Q: How can a small protein cover a strip of hydrophobic side chains while satisfying the amides and charges around it? That is the problem posed by this helical site on the flagellar protein FliT.

The target sequence: MDANLNYEELLEQRSKSVDNILNNLKSWDGELDSGLEIIGLNQEEIDKIDTLNLQLSRFPHAQNEEYIETIKEIIKEQKKFQDTIKKQKEFLIESMQQLNKKDKVIKNYIHTSKNSLFIDKDVK

The starting minibinder: MKKIEIISGLSDDQKKELEAMYKKGKSVKDIIKFLRKLMKENGPPGKSVVSLEILEKIIEDQIEKFEKLLN

Predicted structure:
């Protein structure tokens, strides 16, 4: 059997991955670009955890309380992140509706550019 | 006119491509890479309701994954 990591090393790597996810979420500065980066980085950590959990399935006692509690905290922080994105979407919808009411004269230029928020059907 | 283009998020073709990537089950990594490429070319994709909706769905998929890890 040619395993690269022993049981203790697998647990440590998994613990590091969940800690990375939590720290990434807690460090978010509220900007969209950094939020996209965090979501991408956390997906890589999720994929690592899936691989580690598969490797750990050979051993009968892979779950522990600290791991579970960290995941619960991650879910809490991820829901805050989700709520912030939802609020940004709602704000964008409201902003687009106000611009549509004001900017009848500008509509011609918007159709020519093809890249207009004012034409997004979600603003209706 | 230049201000209006800066406010614009995604073209109709870009929105369709983003929705198709998600519906086809493209990886989160691929979708994020696409969104970041669009930010480089066109400015923040967060100025499109469609891009924020797709991001919301990815966030929800990760929540579901985290909940599965509790089991």

A: The binder begins by laying its second and third helices along the site. Every structure and outcome here is a computer prediction, not a measurement. Each variant is built from the incumbent, the best design so far, and compared with it.

Q: What about the binder substitutions Met39→Asn, Ile59→Asn and Gln62→Ser? Met39 touches target Asp33, Ile59 meets target Ile39, Phe81 and Ile85, and Gln62 hydrogen-bonds to target Gln43, Gln78 and the Ile39 backbone.

A: Computed binding is about level, so the incumbent stays. Asn39 makes little contact, but Asn59 hydrogen-bonds to target Gln78 and Gln82, and Ser62 to Gln78, perhaps offsetting lost packing.

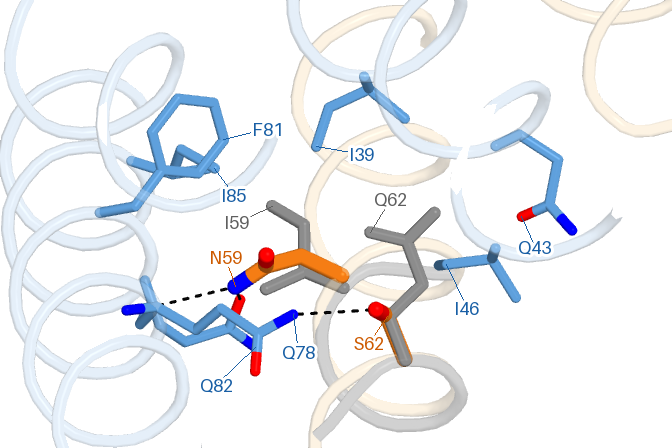
Ile59→Asn and Gln62→Ser near target Gln78 and Gln82, with old side chains gray, new ones orange and target residues blue. Dashes in these pictures mark polar contacts in a single prediction; the description keeps to bonds found in a majority of the models.

Q: And Val28→Ile, Ile31→Leu and Ile59→Ala? Val28 touches target Gln43, Ile31 has no lasting partner, and Ile59 has those hydrophobic contacts.

A: A predicted gain makes this the incumbent. Ile28 keeps target Gln43, and Ala59 fits against target Phe81 and Gln82. The binder resettles, its Lys29 gaining a salt bridge to target Asp47. Less bulk at 59 may permit this, though no substitution is isolated.

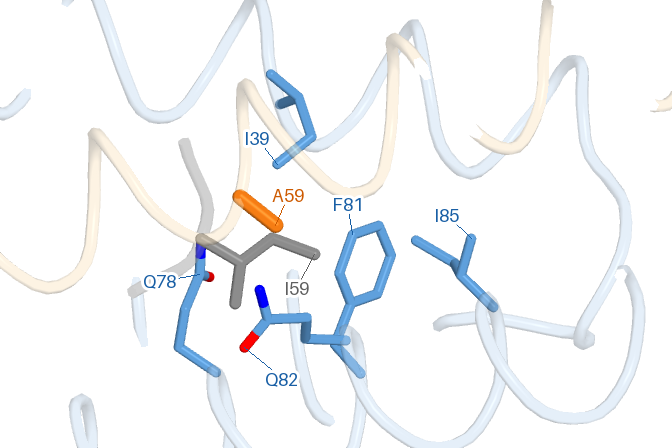
Ile59→Ala beside target Phe81 and Gln82.

Q: What of Ile4→His, Lys29→Ala and Lys57→Ile? Only Lys29 engages the target, at Gln43, Glu44 and Asp47.

A: Predicted binding is weaker. None of the new residues holds a contact, and losing the lysine's pairing with the acidic patch is a plausible cause.

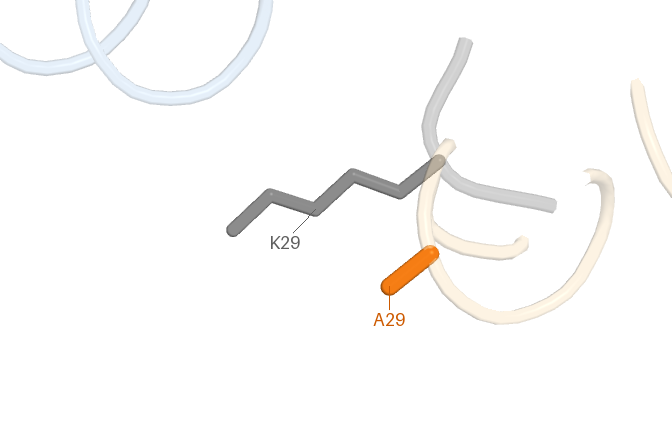
Lys29→Ala, with the old binder overlaid on the new pose and no target residue close enough to draw.

Q: How about Ile54→Gly, Ala59→Ser and Phe66→Met? Ile54 grazes target Phe118, Ala59 meets target Phe81, and Phe66 sits among target Ile21, Ile46, Ile74, Ile75 and Gln78.

A: Computed binding goes down sharply. Ser59 hydrogen-bonds to target Gln78, but Met66 misses target Ile21 and Gln78. The pocket may be underfilled, and glycine may loosen the third helix.

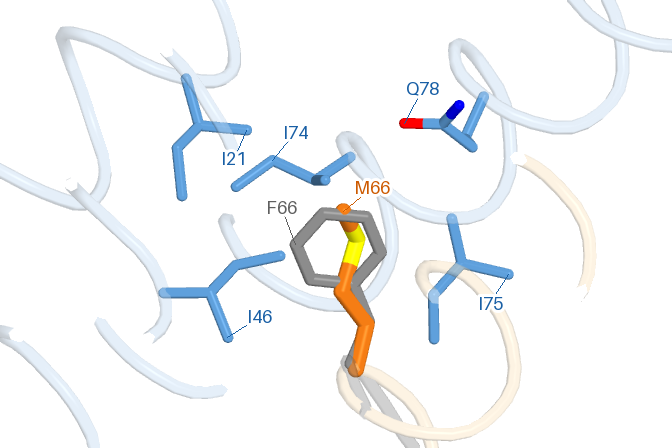
Phe66→Met among target Ile21, Ile46, Ile74 and Ile75.

Q: What about Met39→Ile, Lys57→Phe and Gln62→Met? Met39 covers target Leu32, Asp33 and Leu36, Lys57 is free, and Gln62 makes its hydrogen bonds.

A: The calculation disfavors it. Ile39 of the binder retains only target Leu32, and Phe57 finds no partner. Met62 still packs but lacks the bond to target Gln78 that even serine kept, which may contribute.

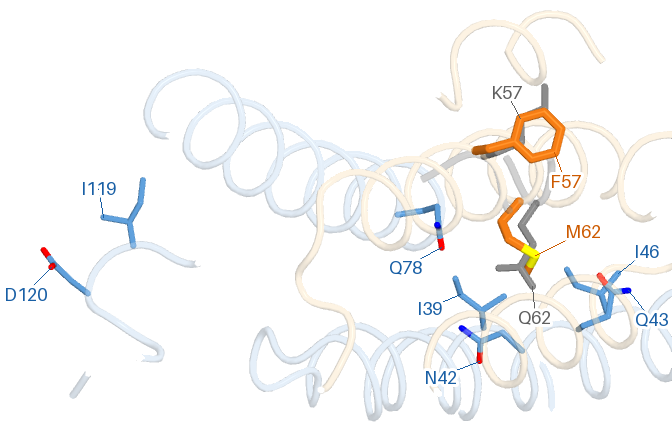
Gln62→Met and Lys57→Phe, with target Ile39, Gln43, Gln78 and Ile119.

Q: And Ile28→Tyr with Ala59→Phe, where the old residues touch target Gln43 and Phe81, respectively?

A: The predicted loss is large. Tyr28 stays on target Gln43 and Phe59 reaches target Ile39, but binder Lys29 parts from target Asp47. The rings probably force a poorer seating.

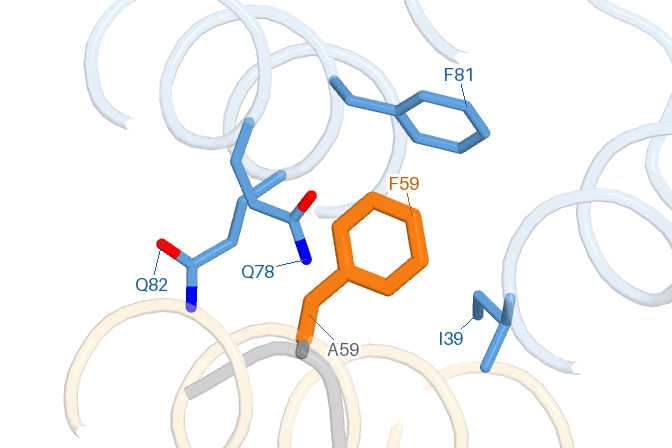
Ala59→Phe beside target Ile39, Gln78, Phe81 and Gln82.

Q: What happens with Lys29→Phe and Leu52→Tyr? Lys29 pairs with the acidic patch, and Leu52 lies against target Leu32, Ile85 and Lys89.

A: This variant is less likely to bind, by the model. Tyr52 adds target Leu92 and a hydrogen bond to target Gln88, while Phe29 rests on target Gly40, Gln43 and Glu44. The extra contact apparently cannot repay the lost salt bridges, or tyrosine itself fits poorly.

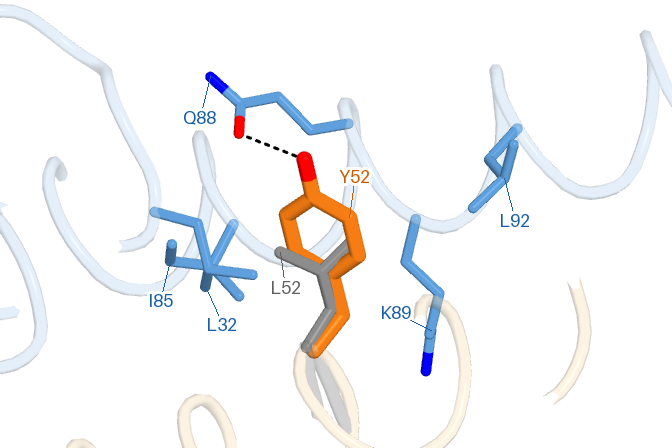
Leu52→Tyr near target Leu32, Gln88 and Leu92.

Q: And Glu5→Gln with Phe66→Tyr? Glu5 has no steady partner, and Phe66 fills the isoleucine pocket.

A: Predicted binding hardly changes, and neither substitution is kept. Tyr66 touches the same residues, suggesting that either ring suits the pocket.

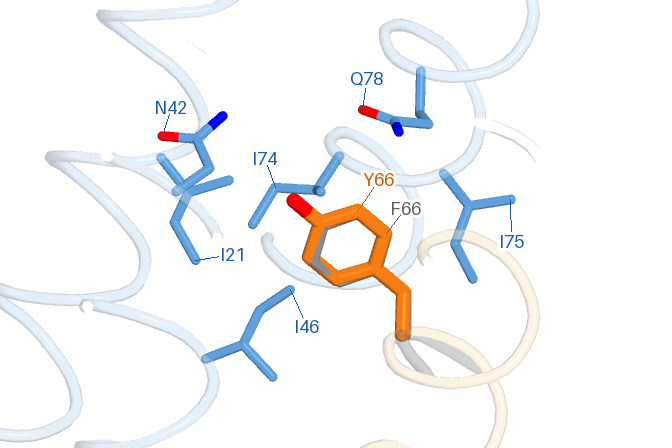
Phe66→Tyr among target Ile21, Ile46, Ile74 and Ile75.

Q: What of Ser8→Thr, Ile58→Leu and Lys65→Arg? Ser8 is unengaged, Ile58 touches target Ile39, and Lys65 touches target Ile46.

A: The calculation gives roughly a tie, so the incumbent stands. Thr8 reaches target Asn108 and Ile110, Leu58 keeps its neighbor, and Arg65 pairs with target Asp47 and Asp50. Binder Lys29 loses Asp47, so the changes may cancel.

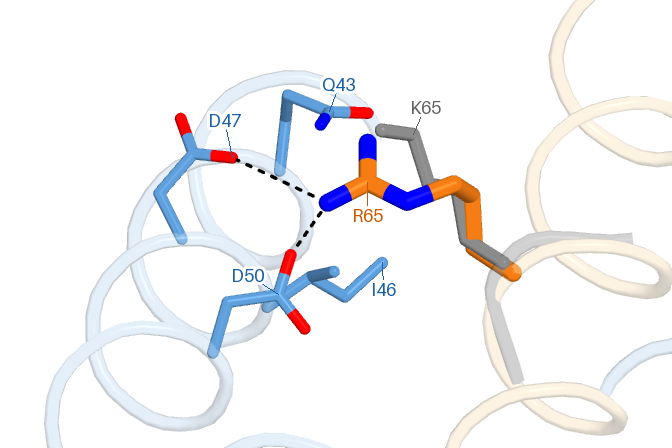
Lys65→Arg near target Ile46, Asp47 and Asp50.

Q: How about Pro44→Gly and Gly46→Glu? Pro44 is a loop residue without steady contacts, and Gly46, early in the third helix, brushes target Met96.

A: Computed binding goes up, and this becomes the incumbent. Glu46 rests against target Met96, while Gly44 stays unengaged. The contact, a steadier helix start or a freer loop could each be responsible.

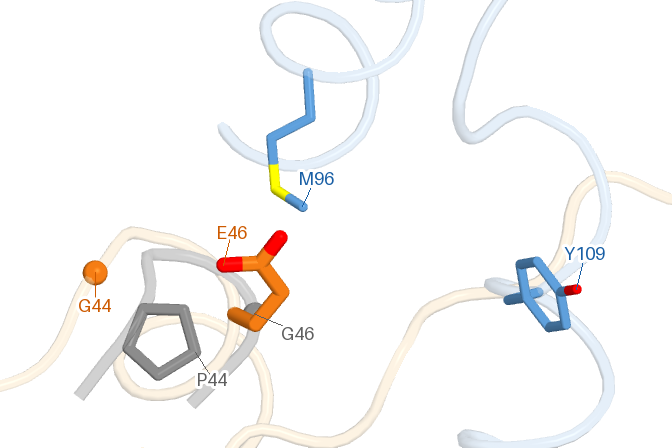
Gly46→Glu and Pro44→Gly, with target Met96 and Tyr109.

Q: And Ile4→Val with Leu52→Tyr? Ile4 now touches target Ile110, and Leu52 meets target Leu32, Ile85, Gln88 and Lys89.

A: Predicted binding is much weaker. Val4 loses its contact, Tyr52 hydrogen-bonds to target Gln88, and binder Lys29 leaves target Asp47. The bulkier ring may displace the binder.

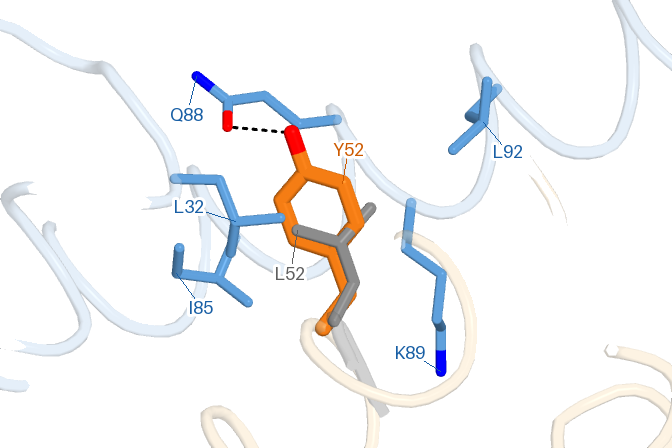
Leu52→Tyr beside target Ile85, Gln88 and Lys89.

Q: What about Leu35→Val, Leu52→Tyr and Glu53→Lys? Leu35 touches target Leu36, Leu52 sits as before, and Glu53 meets target Lys89 and Phe118.

A: It is strongly disfavored by the calculation. Val35 keeps its partner, Tyr52 loses target Ile85, and Lys53 only skims target Lys89, possibly because like charges repel.

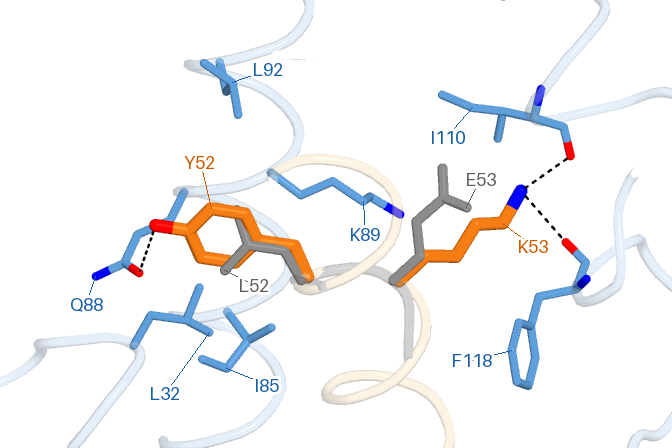
Leu52→Tyr and Glu53→Lys near target Ile85, Lys89 and Phe118.

Q: And Leu55→Thr, Lys65→Val and Leu70→Met? On the target, Leu55 covers Leu32, Gly35, Ile39 and Ile85, Lys65 touches Ile46, and Leu70 meets Ile68, Ile71 and Lys72.

A: A large predicted loss follows. Val65 and Met70 keep those neighbors, but Thr55 trades target Gly35 and Ile39 for Phe81. A short polar residue probably suits this hydrophobic patch poorly, though the other substitutions may contribute.

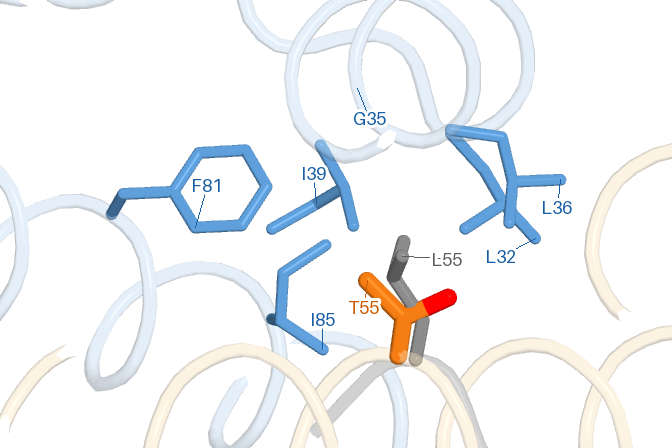
Leu55→Thr among target Leu32, Ile39, Phe81 and Ile85.

Q: What of Glu41→Gln, Leu52→Tyr and Leu55→Thr? Glu41 is a free loop residue, and both leucines touch target Leu32 and Ile85.

A: Computed binding falls steeply. Tyr52 bonds to target Gln88, while Thr55 lets go of target Leu32 and Gly35. Reshaping adjacent helical turns may spoil their shared fit.

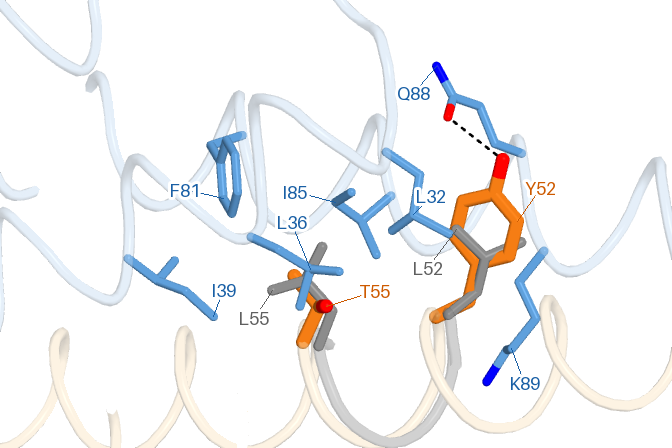
Leu52→Tyr and Leu55→Thr near target Leu32, Ile85 and Gln88.

Q: And Leu52→Tyr with Lys65→Val, replacing residues that touch target Ile85 and Ile46, respectively?

A: By the model, it is far less likely to bind. Tyr52 again reaches target Gln88, and Val65 scarcely reaches target Ile46. Every Tyr52 variant shows a predicted loss, casting suspicion on the ring, although it never appears alone.

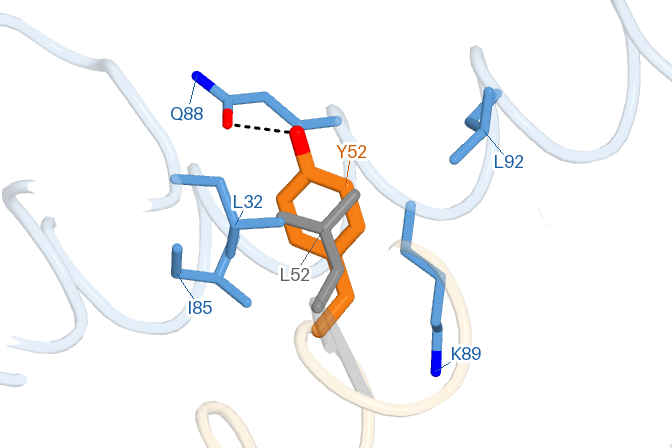
Leu52→Tyr with target Leu32, Gln88 and Lys89.

Q: How about Lys29→Asp, Leu35→Val and Lys57→Phe? Lys29 bridges to target Glu44 and Asp47, Leu35 touches target Leu36, and Lys57 grazes target Asp122.

A: Predicted binding is far weaker. Val35 holds its contact, Phe57 has none, and Asp29 forfeits the salt bridges. Placing an acid opposite acids is the likeliest cost.

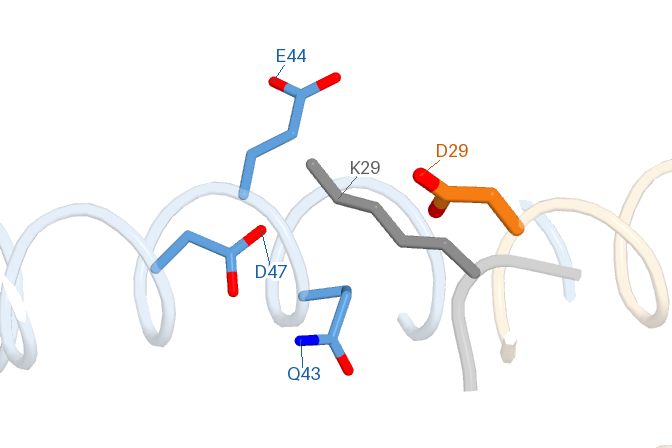
Lys29→Asp near target Gln43, Glu44 and Asp47.

Q: And Lys3→Glu with Leu10→Val, both at loop positions without stable target contacts?

A: Computed binding goes down a long way. Neither new residue engages the target. The binder moves and its Lys29 loses target Asp47, but the contacts do not explain why.

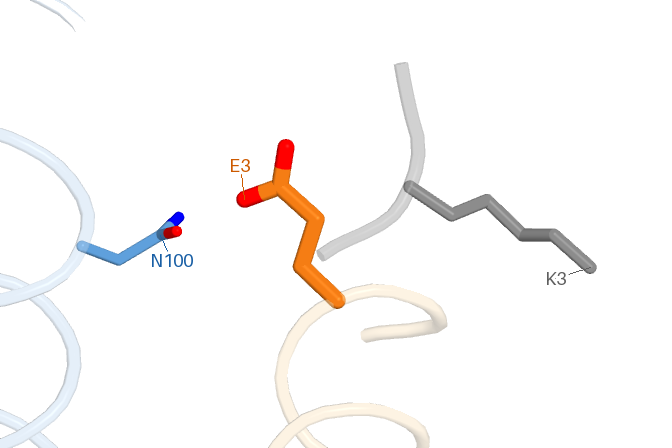
Lys3→Glu near target Asn100, with the old binder overlaid on the new pose.

Q: Which design is best overall?

A: The incumbent carrying Val28→Ile, Ile31→Leu, Pro44→Gly, Gly46→Glu and Ile59→Ala. Its predicted binding is far stronger than the starting design's, and its interface is modelled with confidence.

Its sequence: MKKIEIISGLSDDQKKELEAMYKKGKSIKDLIKFLRKLMKENGGPEKSVVSLEILEKIAEDQIEKFEKLLN

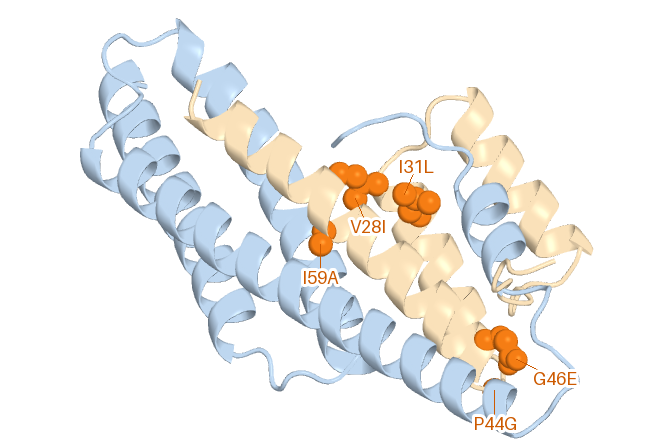
The final complex, with the target pale blue, the binder pale orange and side chains that differ from the start as orange spheres.

Q: What does this target want from a binder?

A: Substitutions come in groups here, so each preference is an inference. Along the binder's third helix, the predictions favor leucines at 52 and 55 against target Leu32 and Ile85, a small alanine at 59 against target Phe81, a hydrogen-bonding side chain at 62 for target Gln78, and an aromatic ring at 66 in the isoleucine pocket. They also favor lysine at 29, facing target Glu44 and Asp47, and Gly44 together with Glu46 near target Met96. Position 65 appears to accept lysine or arginine.

The predictions argue against rings at 52 or 59, threonine at 55, valine at 65, methionine at 62 or 66, removing the positive charge at 29, and placing one at 53. Added contact alone does not ensure a predicted gain, and loop residues off the interface cannot be assumed free to change.